An isoleucine on a helix of the target, the serine-protein kinase RsbW from Blautia, sat at the heart of the site, where the starting nanobody's CDR1 and CDR2 loops both rested on it. Methionines and glutamates lay close by. All structures and binding outcomes described here came from a structure prediction model, and none was measured in an assay.

Target sequence: MKELLVKATKDGMKIVLNTLDALMDSNNCPMKEKMEFLIAFEELFVNIVHYAYGKDIGYVHVLYEIVSDEENIISLKVQLKDRGAAYNPLAKEDPDITLSAAERKLGGLGIFMAKKFLDDITYERSNDENCLAFQKQFKAA

Starting nanobody: QVQLQESGGGLVQAGGSLRLSCAASGSDIGLALMTWYRQAPGKQREWVATMTRFGTTYYASSVEGRFTLSRDNAKNTVYLQMNSLKPEDTAVYYCNLFVRRVDYWGQGTQVTVSS

Predicted complex (target, then binder):
């Protein structure tokens, strides 16, 4: 897997988005599947920006790889790792829970968009680290 | 509860421009993924453009550079500015809002581009 280390900020997110956008283009990802992945990625990364480090500036370790099979189905696999406070975005499955409107706007809606667009998403907390692992499959255009 | 009203369609000559509007009620567009689709007779619905709740925009390759999304949060409305229209852009254009696990659809507005 390739690696990036970025600040948990919107500027850090943009660096990763540009990298993954270019990677998908170099693998001839159709525009719709690329759009779906980038939307999902933004929603997931924004959760880290808002919840992992509070007011402190922390870092996100981004691991990513492209793999392909014999039928030209390409999988983009990504892991987002942070050492912030434990936060499992997958545990927020019902927007009717007691979160404020602002908290639902930041987290609750984003996970549904990620689940809508991604082929797999999992969460693990281990060794004081959150790991959010996800993937998108596509065929080269 | 959530309702979408498209408007701004019509007949226009090739090379012309139209601006479509999608006015939403019952939900704040700032919480939603807003998407335009289009469907020509006898064809499958085609993705045109998407605006995220963060304001990021994405366009289908067939319209990129000619179509532009914008929004007015005070009017709870998204706009699709369509320039350099081609006969191939002829379709019913549908607005979609995805929020809280649900896709909401408007009734559609007809765009006809004559050659």
């Amino acid at each position: 897997m390739k690696e990036l280390l970025v600040k948990a900020t919107k500027d850090g997110m943009k660096i990763v988005l540009n990298t993954l956008d270019a990677l998908m283009d170099s693998n001839n990802c159709p525009m719709k599947e690329k759009m779906e992945f980038l939307i999902a990625f933004e929603e997931l990364f924004v959760n880290i920006v808002h919840y992992a480090y509070g007011k402190d500036i922390g870092y996100v370790h981004v691991l990513y790889e492209i793999v392909s099979d014999e039928e030209n189905i390409i999988s983009l696999k990504v892991q987002l790792k942070d050492r912030g406070a434990a936060y499992n975005p997958l545990a927020k499955e019902d927007p009717d829970i007691t979160l404020s409107a602002a908290e639902r706007k930041l987290g609750g809606l984003g996970i549904f968009m990620a689940k809508k667009f991604l082929d797999d998403i999992t969460y693990e907390r281990s060794n004081d680290e959150n790991c959010l692992a996800f993937q998108k499959q596509f065929k080269a255009a | 509860q959530v309702q979408l009203q498209e408007s701004g369609g019509g007949l226009v000559q090739a090379g012309g421009s139209l601006r479509l509007s999608c006015a939403a009620s019952g939900s704040d567009i700032g919480l939603a993924l807003m998407t335009w689709y289009r469907q020509a007779p006898g064809k499958q619905r085609e993705w045109v453009a998407t605006m995220t709740r963060f304001g990021t925009t994405y366009y289908a390759s067939s319209v990129e550079g000619r179509f532009t999304l914008s929004r007015d949060n005070a009017k709870n409305t998204v706009y699709l500015q369509m320039n350099s229209l081609k006969p191939e852009d002829t379709a019913v254009y549908y607005c979609n809002l995805f929020v809280r696990r649900v896709d909401y659809w408007g009734q559609g507005t007809q765009v006809t581009v004559s050659s």

Residues were numbered sequentially along each chain, not by an antibody scheme. Each mutant was built from, and compared with, the best design so far.

The first mutant carried Leu33Ile in CDR1, where the leucine lay against target Ile39, Met113 and Phe117. Predicted affinity fell. Isoleucine kept only Met113, suggesting that its earlier branching covered this hydrophobic patch less well, although binder Thr52 and Thr56 gained hydrogen bonds to target Glu42.

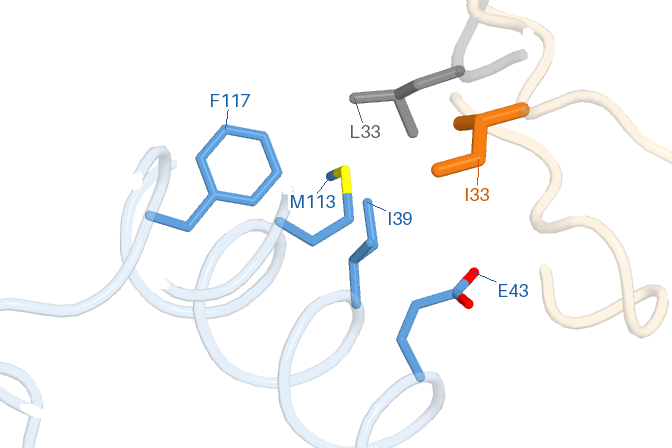
Leu33Ile near target Ile39, Met113 and Phe117, with the old side chain gray, the new one orange and target residues blue. Dashes in these pictures mark polar contacts in a single prediction; only those that persist from model to model count as bonds in the text.

The next mutant combined Arg53Trp in CDR2 with Arg100Trp in CDR3. Arg53 had formed a salt bridge with target Glu43 and a hydrogen bond to the Leu106 backbone, while Arg100 touched target Leu109. The pair was expected to hurt badly, and the binder could no longer be placed reliably. The lost salt bridge or the added bulk could have been responsible.

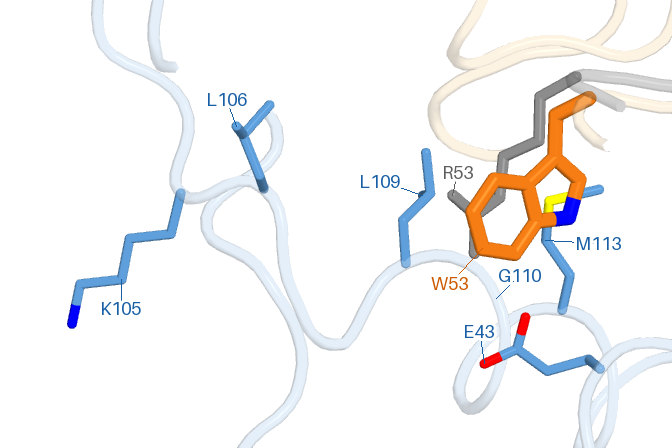
Arg53Trp near target Glu43, Leu106 and Leu109.

Thr56Arg and Arg100Gly replaced a CDR2 threonine that grazed target Glu42 and the arginine lying against target Leu109. Together they were predicted to boost binding, and both were carried forward. Arg56 formed a salt bridge with Glu42, while Gly100 only brushed target Pro95, Ile97 and Phe112. The new charge pair offered a plausible reason, but neither edit was tested alone.

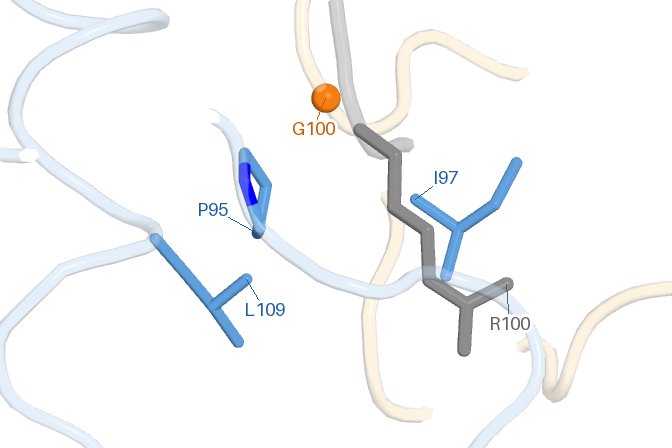
Arg100Gly near target Pro95, Ile97 and Leu109.

Thr52Trp changed a CDR2 residue that rested on target Ile39. Predicted affinity fell sharply, and no dependable arrangement of the complex emerged. An indole ring probably needed more room than was available this close to the helix.

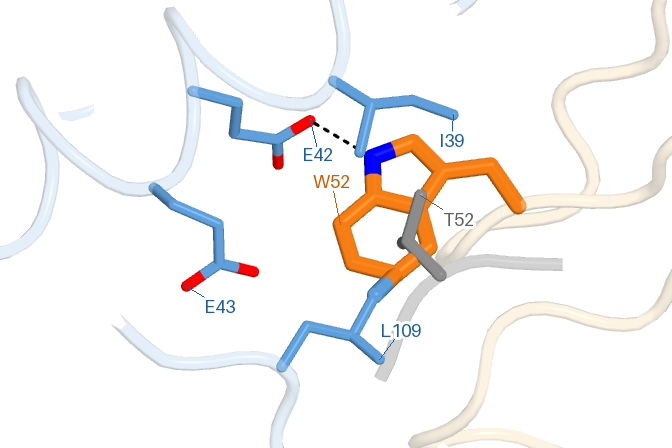
Thr52Trp near target Ile39, Glu42 and Glu43.

In CDR3, Phe98Gln replaced a ring that contacted target Phe112, Met113 and Lys116. The edit was predicted to diminish binding. Glutamine made a hydrogen bond to Lys116 but gave up the packing, and binder Asp103 lost its salt bridge to that lysine. A polar contact was apparently a poor substitute for covering nonpolar surface.

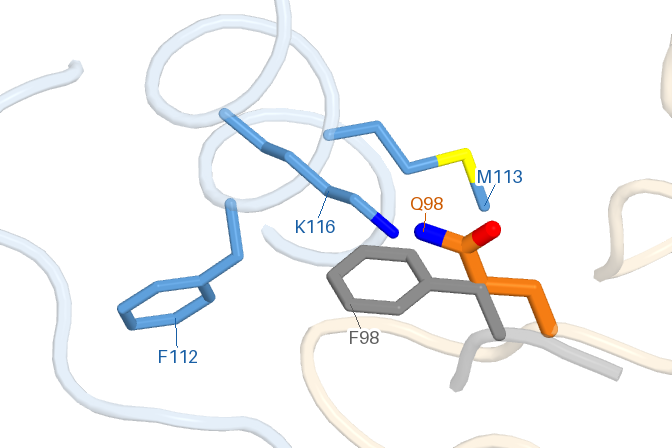
Phe98Gln near target Phe112, Met113 and Lys116.

Leu33Ile was then made in the design carrying Arg56 and Gly100, where the leucine still touched target Ile39, Met113 and Phe117. Predicted affinity rose, making this the best design so far. Isoleucine again kept only Met113, but the binder shifted. Its Thr52 gained packing and a hydrogen bond with target Glu42, and its Arg56 left that glutamate and lay against target Leu17. Binder Phe54 and Tyr58 lost contact with target Glu43 and Ile39, respectively. The opposite outcomes of the same edit suggested that its value depended on how the other loops could settle.

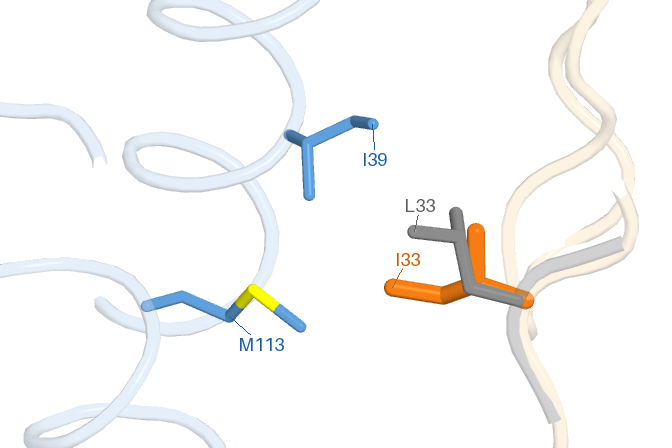
Leu33Ile near target Ile39 and Met113, with the old binder laid onto the new pose.

Arg53Asn altered the CDR2 arginine that paired with target Glu43 and now leaned on Leu109. It was predicted to diminish binding greatly, and the binder's position became uncertain. Short, neutral asparagine could not reproduce the salt bridge. Together with the earlier tryptophan mutant, this suggested a need for positive charge on a long side chain.

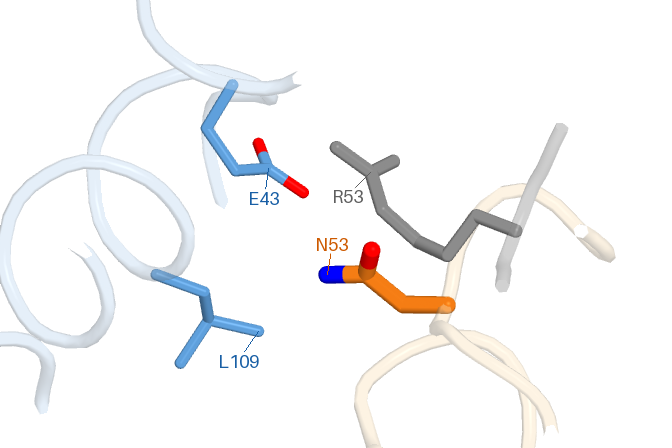
Arg53Asn near target Glu43 and Leu109.

Arg101Asn made the same exchange in CDR3, where arginine hydrogen-bonded to the backbone of target Gly108 and lay against Phe112. Predicted affinity dropped steeply. Asparagine retained the Phe112 contact but not the backbone bond, and the binder moved, separating its Thr52 from target Glu42 and its Arg53 from target Leu109. The reach of Arg101 may have helped hold the binder's orientation.

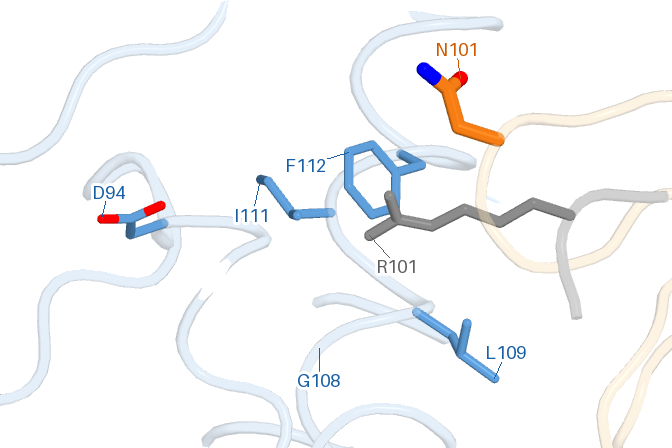
Arg101Asn near target Gly108, Leu109 and Phe112.

Arg101Gly removed that same side chain from beside target Gly108 and Phe112. This edit was expected to hurt, though less than asparagine. Glycine scarcely reached Phe112, and the shifted binder lost the hydrogen bonds from its Thr52 to target Glu42 and from its Arg56 to target Asn18. Both replacements pointed to an anchoring role for arginine, but the contacts did not clearly explain why glycine cost less.

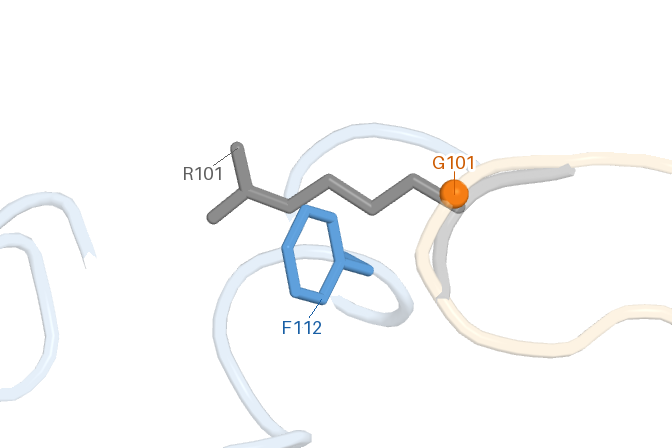
Arg101Gly near target Phe112, with the old binder laid onto the new pose.

Tyr58Leu exchanged the CDR2 ring that covered target Met35 and Leu38 for a branched aliphatic group. A large fall in predicted affinity followed, with no trustworthy placement of the binder. Hydrophobic character alone seemed insufficient, perhaps because this stretch of helix suited a broad, flat ring.

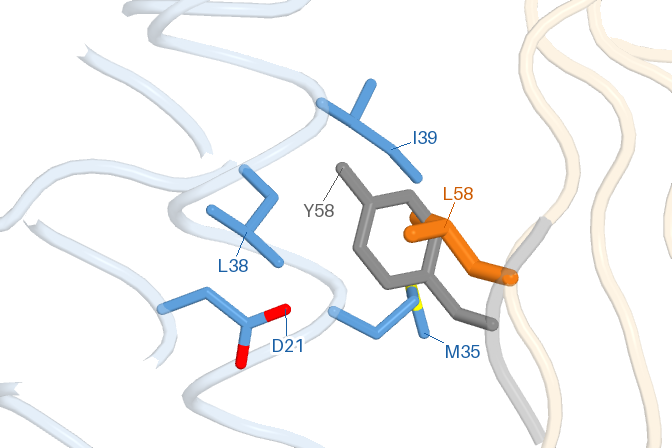
Tyr58Leu near target Met35, Leu38 and Ile39.

Another mutant paired Ile33Lys with Gly100Asp. The isoleucine touched target Met113, whereas the glycine had no consistent partner. These edits were expected to hurt severely, and the model found no convincing complex. Placing lysine's charge against a hydrophobic patch was a likely cause, though aspartate could also have disturbed CDR3.

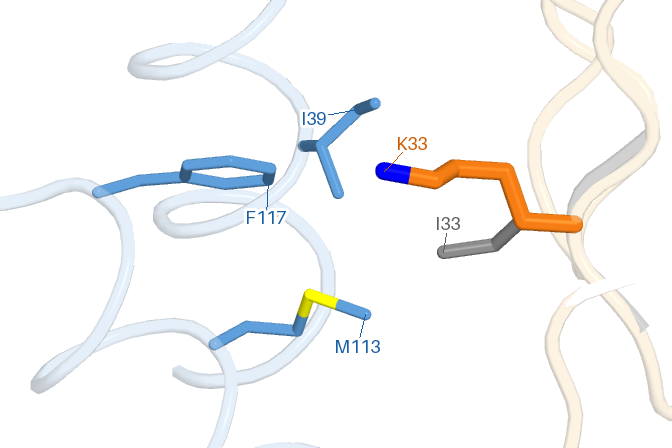
Ile33Lys near target Ile39, Met113 and Phe117, with the mutant laid onto the earlier design's pose.

Phe54Tyr and Tyr104Asp changed a CDR2 ring resting on target Glu42 and Val46 and a CDR3 residue with no lasting target contact. The combination was predicted to diminish binding. Tyr54 kept those neighbours and added packing and a hydrogen bond with target Glu43, while Asp104 found no stable partner. The binder shifted, however, and its Thr52 lost hold of Glu42. That rearrangement may have outweighed the new bond, but it could not be assigned to either edit.

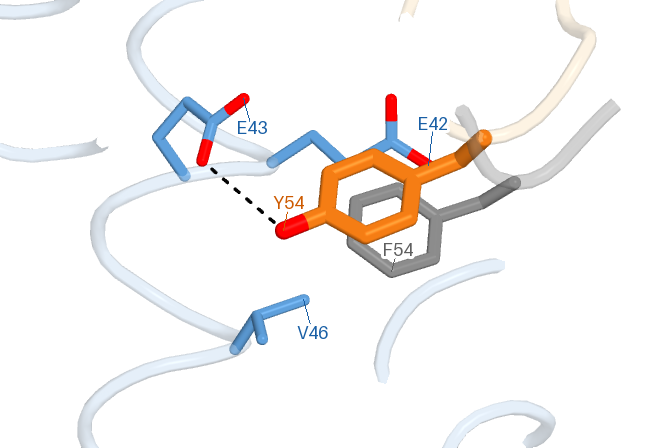
Phe54Tyr near target Glu42, Glu43 and Val46.

Phe98Tyr added a hydroxyl to the CDR3 ring seated against target Phe112 and Met113. Predicted affinity fell a long way. Tyrosine contacted Met113 and Lys116 but left Phe112, and the displaced binder lost its hydrogen bonds to target Glu42 and Asn18. As with glutamine, a polar group seemed ill suited to this nonpolar spot.

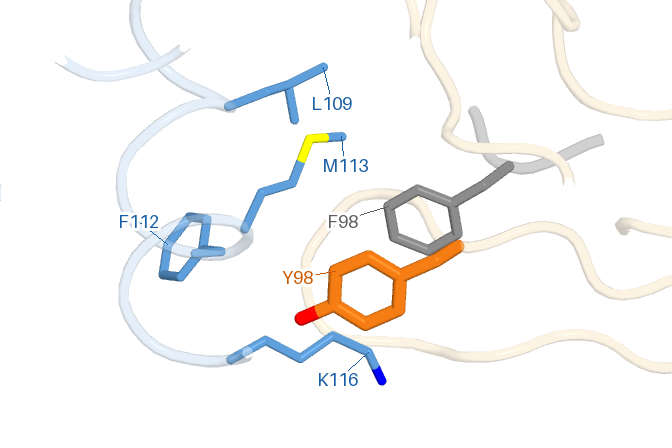
Phe98Tyr near target Phe112, Met113 and Lys116.

Val99Asp changed the adjacent CDR3 residue, which made no persistent contact with the target. The edit was expected to hurt. Aspartate skimmed target Leu109 and Met113, and as the binder moved, its Thr52 parted from target Glu42 and its Arg53 from Leu109. A carboxylate beside these hydrophobic residues was probably unfavorable, or valine may have supported the loop's shape.

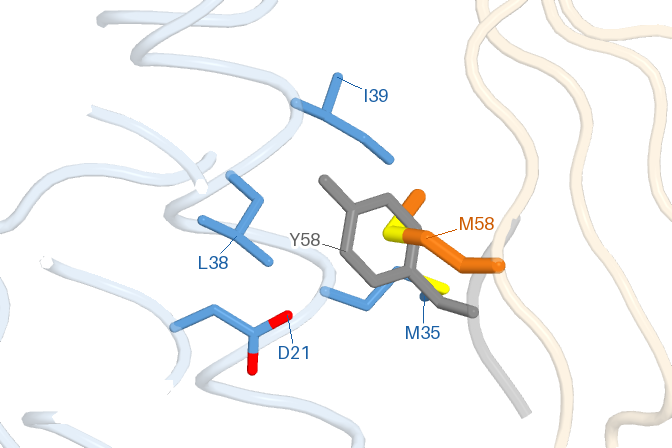
Tyr58Met near target Met35, Leu38 and Ile39.



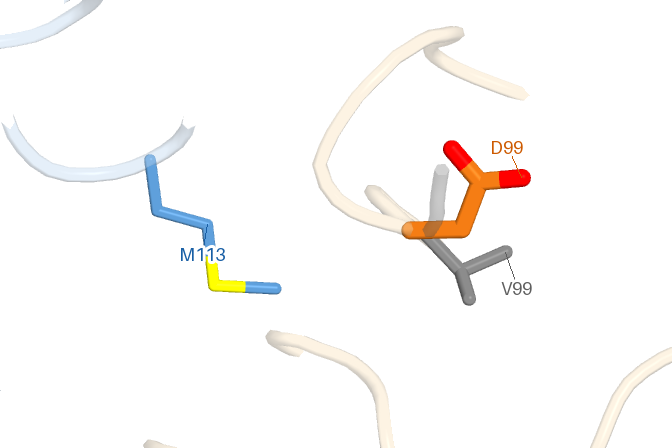
Val99Asp near target Met113, with the old binder laid onto the new pose.

Just before Val99Asp, Tyr58Met had placed a flexible side chain where the CDR2 tyrosine met target Met35 and Leu38. It was predicted to diminish binding markedly and left the binder without a reliable position. Like leucine, methionine could not stand in for tyrosine, suggesting that the ring or its hydroxyl mattered.

Thr52Ser removed a methyl group from the CDR2 residue that lay against target Ile39 and Glu42 and hydrogen-bonded to the latter. It was predicted to boost binding and was kept. Serine preserved the hydrogen bond and gave up the packing, while binder Ile33 and Tyr58 gained contact with Ile39. The smaller residue probably let its neighbours close in on the helix, consistent with the poor result for tryptophan here.

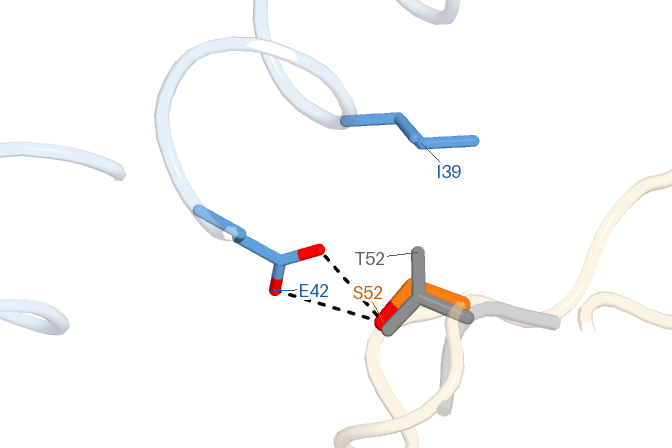
Thr52Ser near target Ile39 and Glu42.

This mutant was the best design overall, carrying Leu33Ile, Thr52Ser, Thr56Arg and Arg100Gly. Its predicted affinity was far above that of the starting nanobody, and its interface was modelled with confidence.

Final nanobody: QVQLQESGGGLVQAGGSLRLSCAASGSDIGLAIMTWYRQAPGKQREWVATMSRFGRTYYASSVEGRFTLSRDNAKNTVYLQMNSLKPEDTAVYYCNLFVGRVDYWGQGTQVTVSS

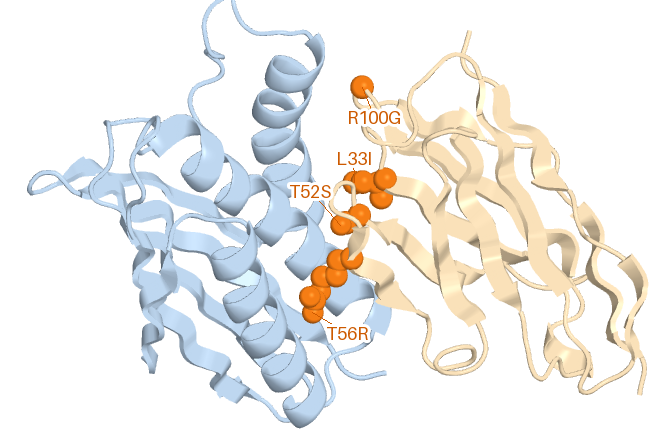
The final complex, with the target pale blue, the binder pale orange and side chains that differ from the start as orange spheres.

Overall, the predictions favored a hydrophobic centre. Binder Ile33 lay against target Ile39 and Met113, binder Tyr58 covered target Met35, Leu38 and Ile39, and binder Phe98 met target Phe112 and Met113. Binder Trp47 and Thr50, which were never edited, also rested on Met35, and binder Phe54 touched target Lys10, Glu42 and Val46.

Around that centre, the predictions favored a small hydroxyl side chain at binder position 52, bonded to target Glu42, and long, positively charged side chains at 53, 56 and 101. Arg53 paired with target Glu43, and Arg101 lay against target Phe112. Arg56, which arrived together with Gly100, ended by touching target Leu17, hydrogen-bonding to Asn18 and forming a salt bridge with Asp21.

The predictions disfavored bulk at binder position 52, aliphatic replacements at 58, polar groups at 98 and shorter side chains at 53 or 101. They also went against new charges beside the hydrophobic patch, at 99 and possibly at 33. An added hydrogen bond was not enough in any mutant that paid for it by losing the Phe98 packing or the bond from position 52 to target Glu42.